Client: What is the target?

Consultant: A DUF2267 domain-containing protein from Nitrobacteraceae, or possibly one domain of it.

Client: Target sequence: MDELIERLADKAGLEKAVAGKSVGIILGFLRNEGPQEPVQALIDTIPGAEAAIESANESRGGLGRLMGASLMGGGVMAMGARLMGLGLGMGDIKKLAHELFHIGREKIGADRMQTIIAETPGLRQFT

Starting minibinder, 65 residues: SEEEELEEWLAFVERLEAGIERILERLERDPGASEDDIREVRELLEAVRAQRRDTIRDLEIVRSQ

Predicted starting complex, target first:
């Protein structure tokens, strides 16, 4: 997890704390909206992923609680709002997603990662 | 193309803006809503609106080339 966060922070030009929260937000979105088997396989390859998802869900600032998928018009919209609430712009989000997809291809294979991208509503716009 | 990417991002940011506006409207009607929650959602809305303005400006630049 720490090495993954450092890679993502370096690639996206983000502080490590922001990159860590962003990973938790993205993986939580994938767990909720993506195909269950390949997403769980991805999460299983990332030590500390479950804790990061839980930490991102427990933000006391309220945005995670308030930015529900139903009100936002989709889970990807809720994810985007949470990431932008951390200060991320379009370039930051795309860099994070690209690097996470790259790592996912290495860890669970290109076919499973492509299944996640294809079957998770709204995710392909970040590829 | 760069233009197509900016158009897709603009559409995404406009959907974000609409969703956040819906949430803010509900919070502002709720007499039990936290002032801290309302402030945080307003701040997020302003950040999203700034991104929308920047994306529009970038799109105008690309289209003028």
């Amino acid at each position: 997890m720490d090495e993954l966060i450092e890679r993502l922070a370096d690639k996206a030009g983000l502080e490590k704390a922001v990159a860590g929260k962003s990973v938790g937000i993205i993986l939580g979105f994938l767990r909720n909206e993506g195909p269950q088997e390949p997403v769980q396989a991805l999460i299983d390859t990332i030590p500390g992923a479950e804790a990061a998802i839980e930490s991102a869900n427990e933000s006391r600032g309220g945005l995670g609680r308030l930015m529900g998928a139903s009100l936002m018009g989709g889970g990807v919209m809720a994810m985007g709002a949470r990431l932008m609430g951390l200060g991320l712009g379009m370039g930051d989000i795309k860099k994070l997603a690209h690097e996470l997809f790259h790592i996912g291809r290495e860890k669970i294979g290109a076919d499973r990662m492509q299944t996640i991208i294809a079957e998770t509503p709204g995710l392909r716009q970040f590829t | 193309s760069e233009e197509e990417e900016l158009e897709e991002w603009l559409a995404f940011v406009e959907r974000l803006e609409a969703g956040i506006e819906r949430i803010l409207e509900r919070l502002e009607r709720d007499p039990g809503a936290s002032e801290d929650d309302i402030r945080e959602v307003r701040e997020l809305l302003e950040a999203v609106r700034a991104q929308r303005r920047d994306t529009i400006r970038d799109l105008e630049i690309v289209r003028s080339q």

Where is the site?

Consultant: It is a largely helical, methionine-rich surface running from target L63 to K94, plus Q125 and F126. Two binder helices lie against it. The structures and every effect I describe are computed, not measured.

Client: Does changing the binder with F12S, R22M and V41I improve the fit?

Consultant: No, predicted binding worsens. Binder F12, in the first helix, rests against target M77, G80, Q125 and F126, whereas serine only grazes M77. M22 loses arginine's hydrogen bond to the target's L71 backbone, and I41 shifts from M67 to L63 and L66. Losing the ring plausibly hurts, but it isn't isolated.

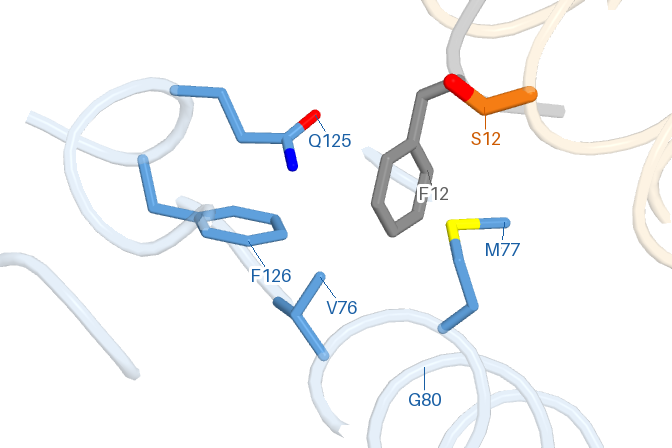
F12S beside target M77, G80, Q125 and F126, with the old side chain gray, the new one orange and target residues blue. These views use one predicted model apiece and draw its polar contacts as dashes; only those that persist from model to model count as bonds in the text.

Client: I'm worried F12E with E40D might wreck binding. Should I be?

Consultant: Yes, it is predicted to fall sharply. E12 hardly reaches target M77 and Q125, and the shorter D40, in the second helix, nearly lets go of target L63. A charge probably suits the ring's mostly nonpolar site poorly.

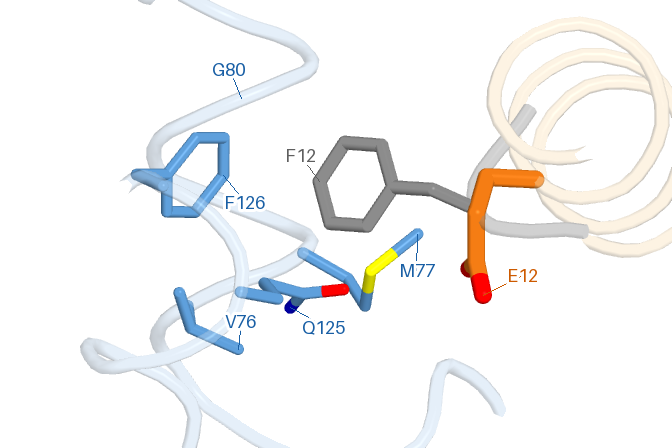
F12E near target M77, Q125 and F126.

Client: Is it true that I23Q would leave binding unaffected?

Consultant: No, modelled binding drops. Binder I23 nestles among target M67, L71 and M72, while glutamine keeps only L71. This change comes alone, which suggests the methionines favor a nonpolar partner over an amide.

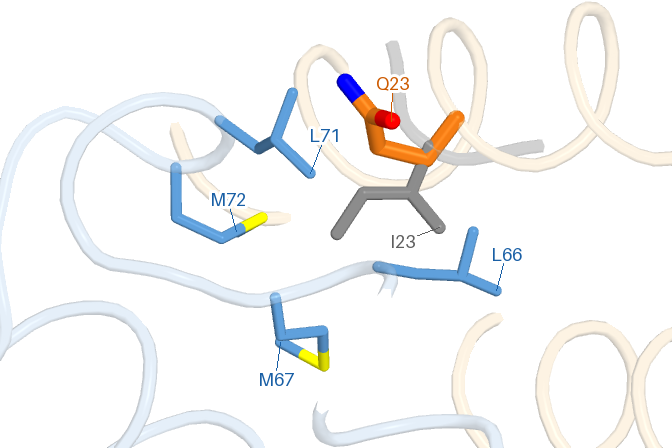
I23Q with target M67, L71 and M72.

Client: What's the verdict on E5F, L6Q and R15M?

Consultant: Very unfavorable: much weaker predicted binding. Originally, binder E5 and L6 brush target K94 and M90, and R15 leans on M77. The variant has no reliable placement on the target, so contacts can't explain the loss.

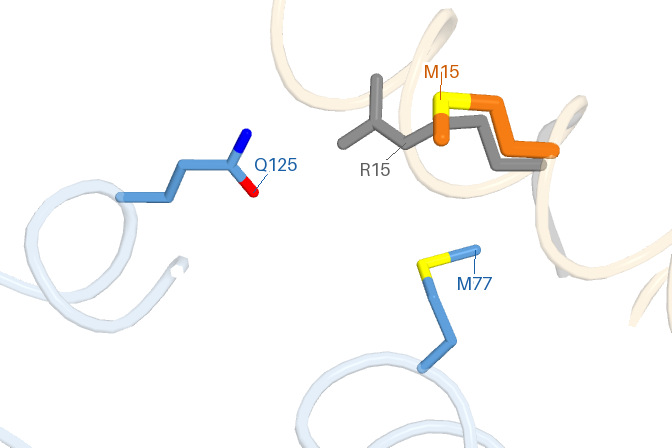
R15M with target M77 and Q125.

Client: I20Q: keep or toss?

Consultant: Toss; computed binding worsens. Binder I20 presses on target M72, but glutamine only skims M67, M72 and A81. Binder D37 also loses its salt bridge to target R65. An amide seems a poor substitute for hydrocarbon here too.

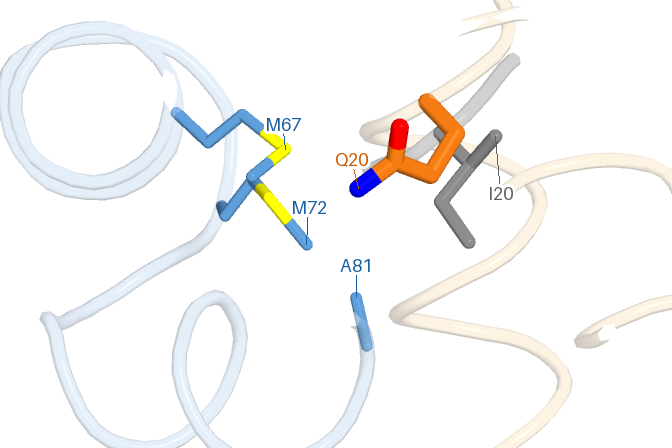
I20Q with target M67, M72 and A81.

Client: Do E5Q, R22M and I23S improve the interface?

Consultant: No, binding is expected to weaken. Q5 stays peripheral, M22 loses the bond to target L71, and S23 gives up the M67, L71 and M72 cluster for a faint touch on L66. Serine is probably too small and polar, though the changes can't be separated.

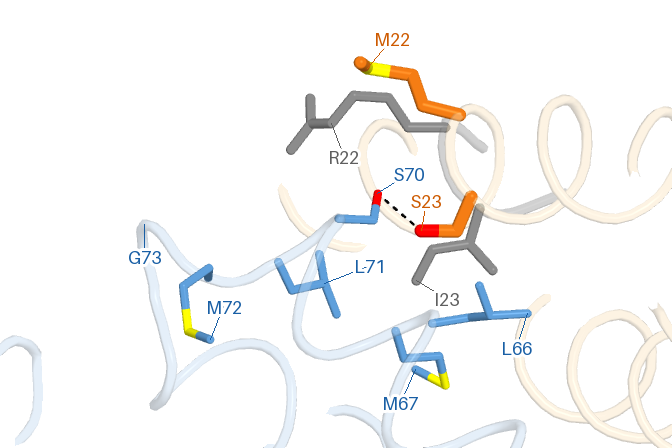
I23S and R22M near target L66, M67, L71 and M72.

Client: Should I worry about W9Y, E40Q and L44M?

Consultant: Yes, predicted binding is far worse. In the running best, W9 covers target M90, E40 meets L63, and L44 lies against L63, M67 and M84. No trustworthy arrangement emerges for the variant, leaving the cause open.

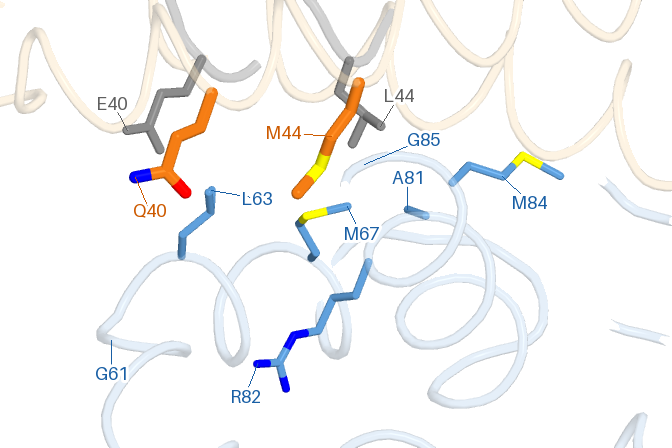
L44M and E40Q near target L63, M67 and M84.

Client: Would L6E with L16E leave binding unaffected?

Consultant: No, it drops in the prediction. E6 loses its light touch on target M90. E16 keeps leucine's neighbors, target M77, G80, A81 and M84, and adds a hydrogen bond to A81's backbone. That bond may not repay the cost of taking a carboxylate out of water.

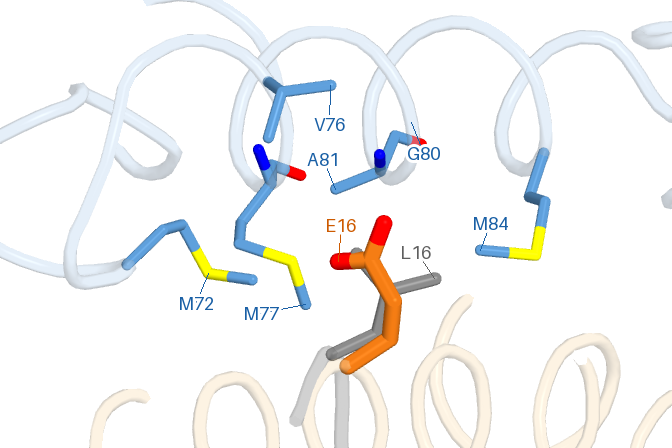
L16E among target M77, G80, A81 and M84.

Client: What's the verdict on F12H, L16T and R22W?

Consultant: Unfavorable: weaker modelled binding. H12 makes only glancing contacts where phenylalanine sat firmly, and W22 finds no lasting partner in place of the L71 bond. T16 keeps target A81 and M84, trading M77 and G80 for M72. Any of them could contribute.

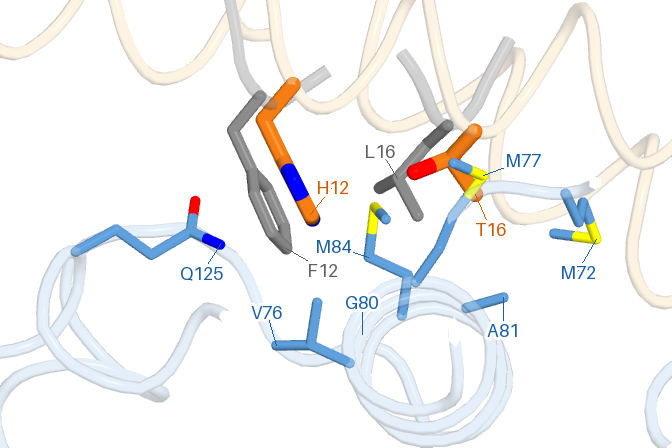
L16T and F12H near target M72, M77, A81, M84 and Q125.

Client: L16V: keep or toss?

Consultant: Keep; predicted binding improves, making this the running best. Valine holds target M77, A81 and M84 and swaps G80 for M72. Binder V13 now reaches target M84, and W9 reaches I93. A compact nonpolar side chain may let the helix settle better, without threonine's hydroxyl or glutamate's charge.

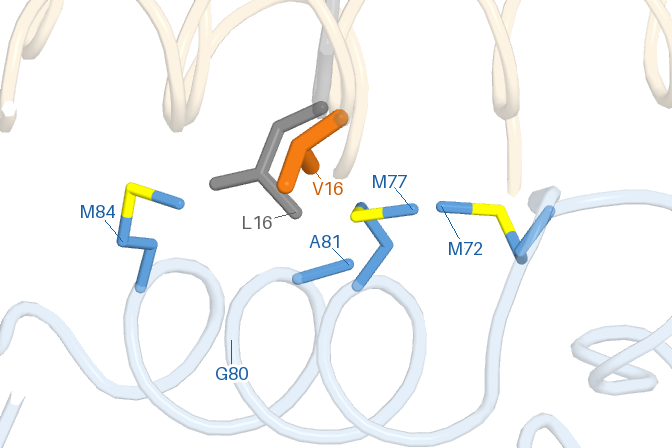
L16V among target M72, M77, A81 and M84.

Client: Does adding L44I and Q51V improve the fit?

Consultant: Yes, computed binding improves, and both join the running best. In the second helix, I44 keeps leucine's current partners, target M67 and A81. V51 stays on M84 but gives up a hydrogen bond to L88's backbone, while binder W9 gains target F126. Branched nonpolar shapes may fit better, though the contacts don't say which change matters.

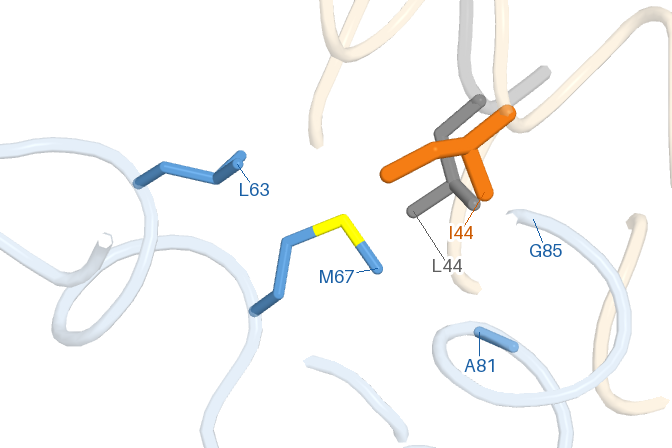
L44I with target M67, A81 and G85.

Client: I'm worried about I20L, I23V and E43D. Should I be?

Consultant: No, they should strengthen predicted binding, and all carry forward. L20 adds target M67 to M72 and A81. The smaller V23 retains L66, M67, L71 and M72. Position 43 has no steady partner either way. The gain may reflect better packing that stays nonpolar, unlike the earlier glutamines.

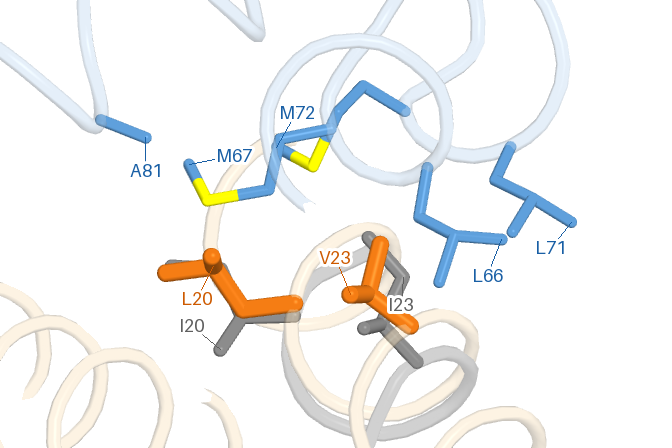
I23V and I20L with target L66, M67, L71, M72 and A81.

Client: Is it true that R15Q leaves binding unaffected?

Consultant: Yes, it is essentially unchanged in the prediction. Glutamine lies against target M77 as arginine does, so the positive charge seems dispensable. The running best keeps R15.

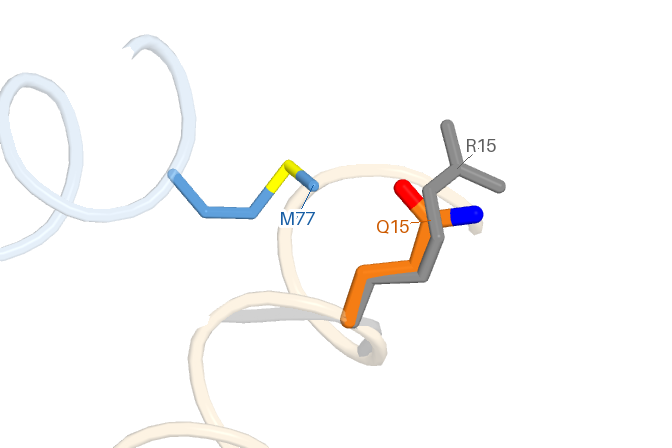
R15Q beside target M77.

Client: What's the verdict on E8Y, F12Y and V51T?

Consultant: Unfavorable: weaker expected binding. Y8 firms up a faint contact with target Q125, and T51 stays on M84. Y12 keeps most of phenylalanine's packing and hydrogen-bonds to the backbone of target V76 and G80. The contacts don't explain the decline, though burying hydroxyls may carry a cost.

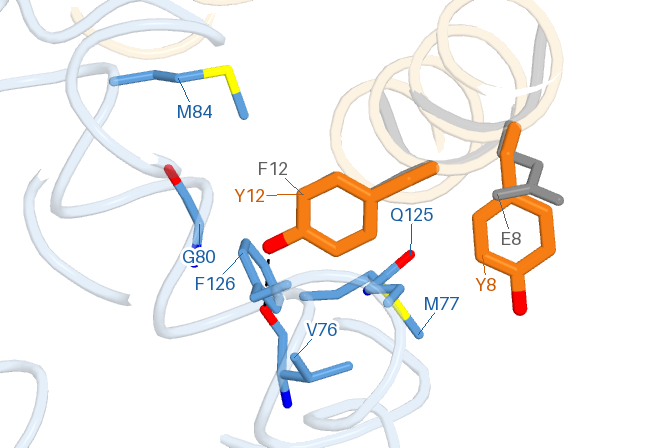
F12Y and E8Y near target V76, G80, Q125 and F126.

Client: R26L with I44N: keep or toss?

Consultant: Toss; predicted binding worsens. L26 scarcely reaches target L71, which arginine rests on. N44 hydrogen-bonds to target A81's backbone but loses isoleucine's packing on M67 and G85. The new bond apparently fails to offset the lost contacts.

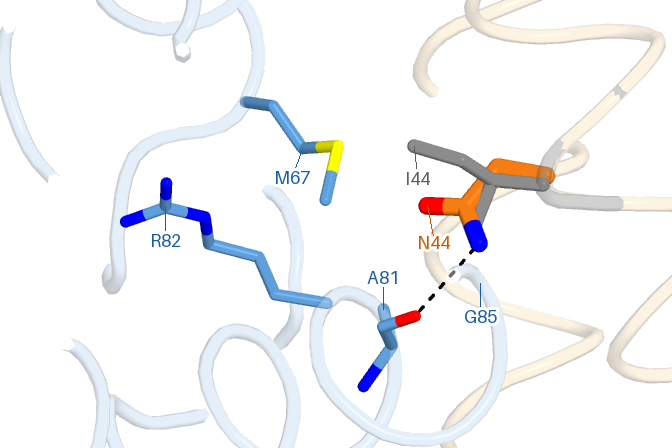
I44N with target M67, A81 and G85.

Client: Do R15Y, G19D and A47L improve the fit?

Consultant: No, modelled binding is much worse. Y15 stays on target M77, and L47 moves onto G85. D19, replacing a glycine that skims target L71 and M72, presses on M72 and bonds to G73's backbone. Binder R22 loses its L71 bond, and I44 loses M67. Added bulk may push the helices out of position.

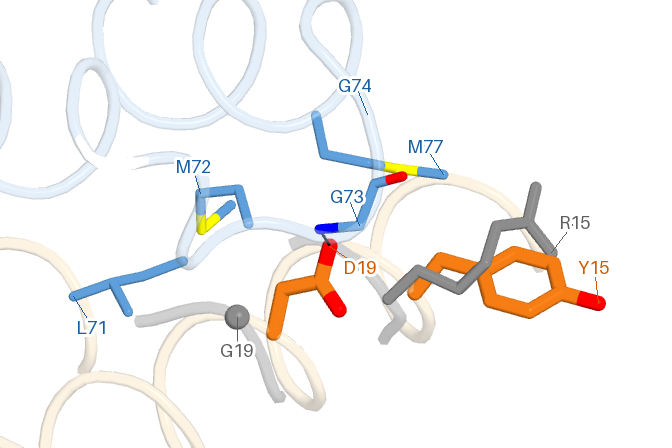
G19D and R15Y near target L71, M72, G73 and M77.

Client: Might R26Y wreck binding?

Consultant: No, the prediction leaves it about level. Tyrosine rests on target L71 just as arginine does, suggesting that reach matters more than charge here. R26 stays.

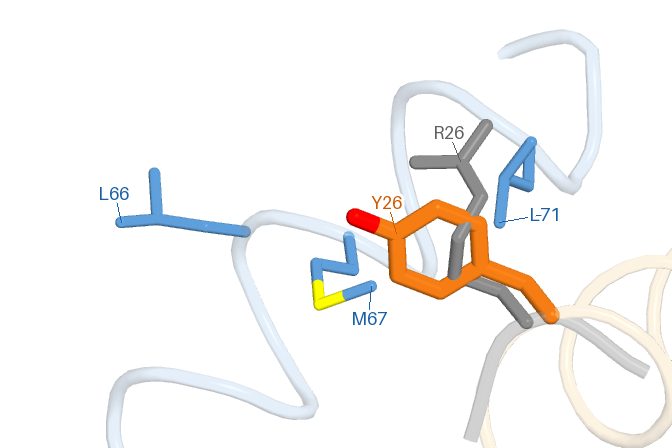
R26Y beside target L71.

Client: Would F12L, R22Y and A47V leave binding unaffected?

Consultant: No, predicted binding falls steeply. L12 keeps target M77 and F126 but loses V76, G80 and Q125. Y22 forfeits the backbone bonds to L71 and M72, while V47 remains marginal. Leucine may cover too little of the ring's site, but the lost bonds could matter as much.

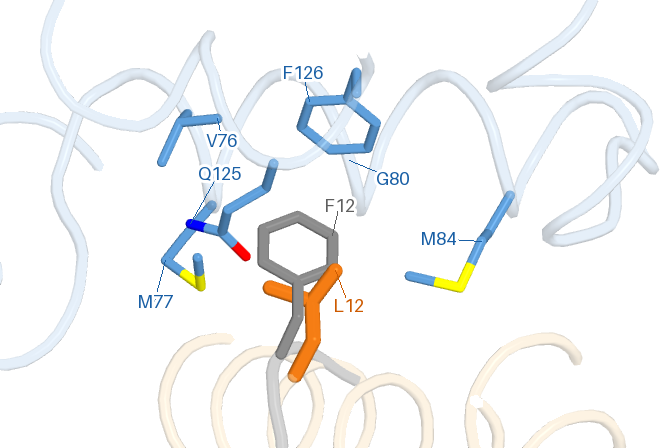
F12L with target V76, M77, G80, Q125 and F126.

Client: What's the verdict on L27S?

Consultant: Indifferent: no real change in computed binding. Serine largely releases target L66, but binder A33 takes up that contact and D30 forms a salt bridge with target R65, perhaps compensating. L27 stays.

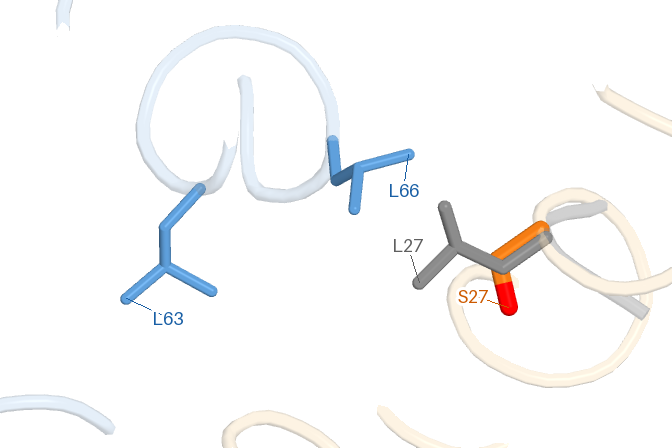
L27S near target L63 and L66.

Client: Which design is best overall?

Consultant: The one carrying L16V, I20L, I23V, E43D, L44I and Q51V. It is predicted to bind far better than the start, with a confidently modelled interface.

Its sequence: SEEEELEEWLAFVERVEAGLERVLERLERDPGASEDDIREVRDILEAVRAVRRDTIRDLEIVRSQ

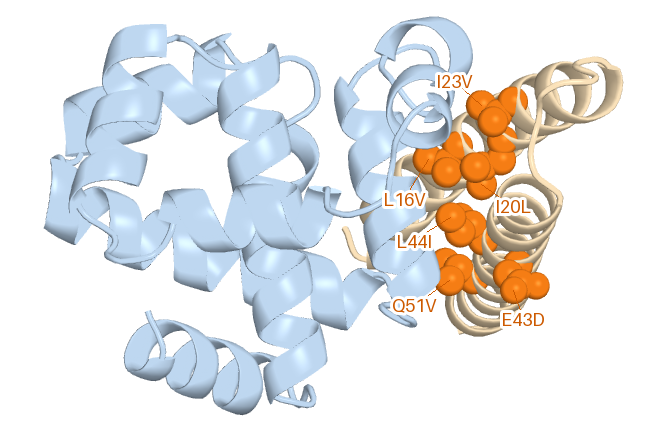
The final complex, with the target pale blue, the binder pale orange and side chains that differ from the start as orange spheres.

Client: What does this target want from a binder?

Consultant: The predictions favor well-fitted nonpolar side chains against its methionines. Binder V16, L20 and V23 cover target M67, L71, M72, M77 and A81, while I44, V48 and V51 meet M67, A81, G85 and M84. Of the favored changes, only L16V is isolated.

They also favor keeping W9 against target M90, I93 and F126, phenylalanine at 12, and R22 bonded to the L71 and M72 backbone. Every variant replacing those fares worse, though always with other changes. Binder positions 15, 26 and 27 each tolerate a substitution.

Avoid glutamine at 20 and 23, and be wary of polar or charged groups at 12, 16 and 44, or added bulk at 19 and 47. On this surface, a new hydrogen bond seems a poor trade for nonpolar packing.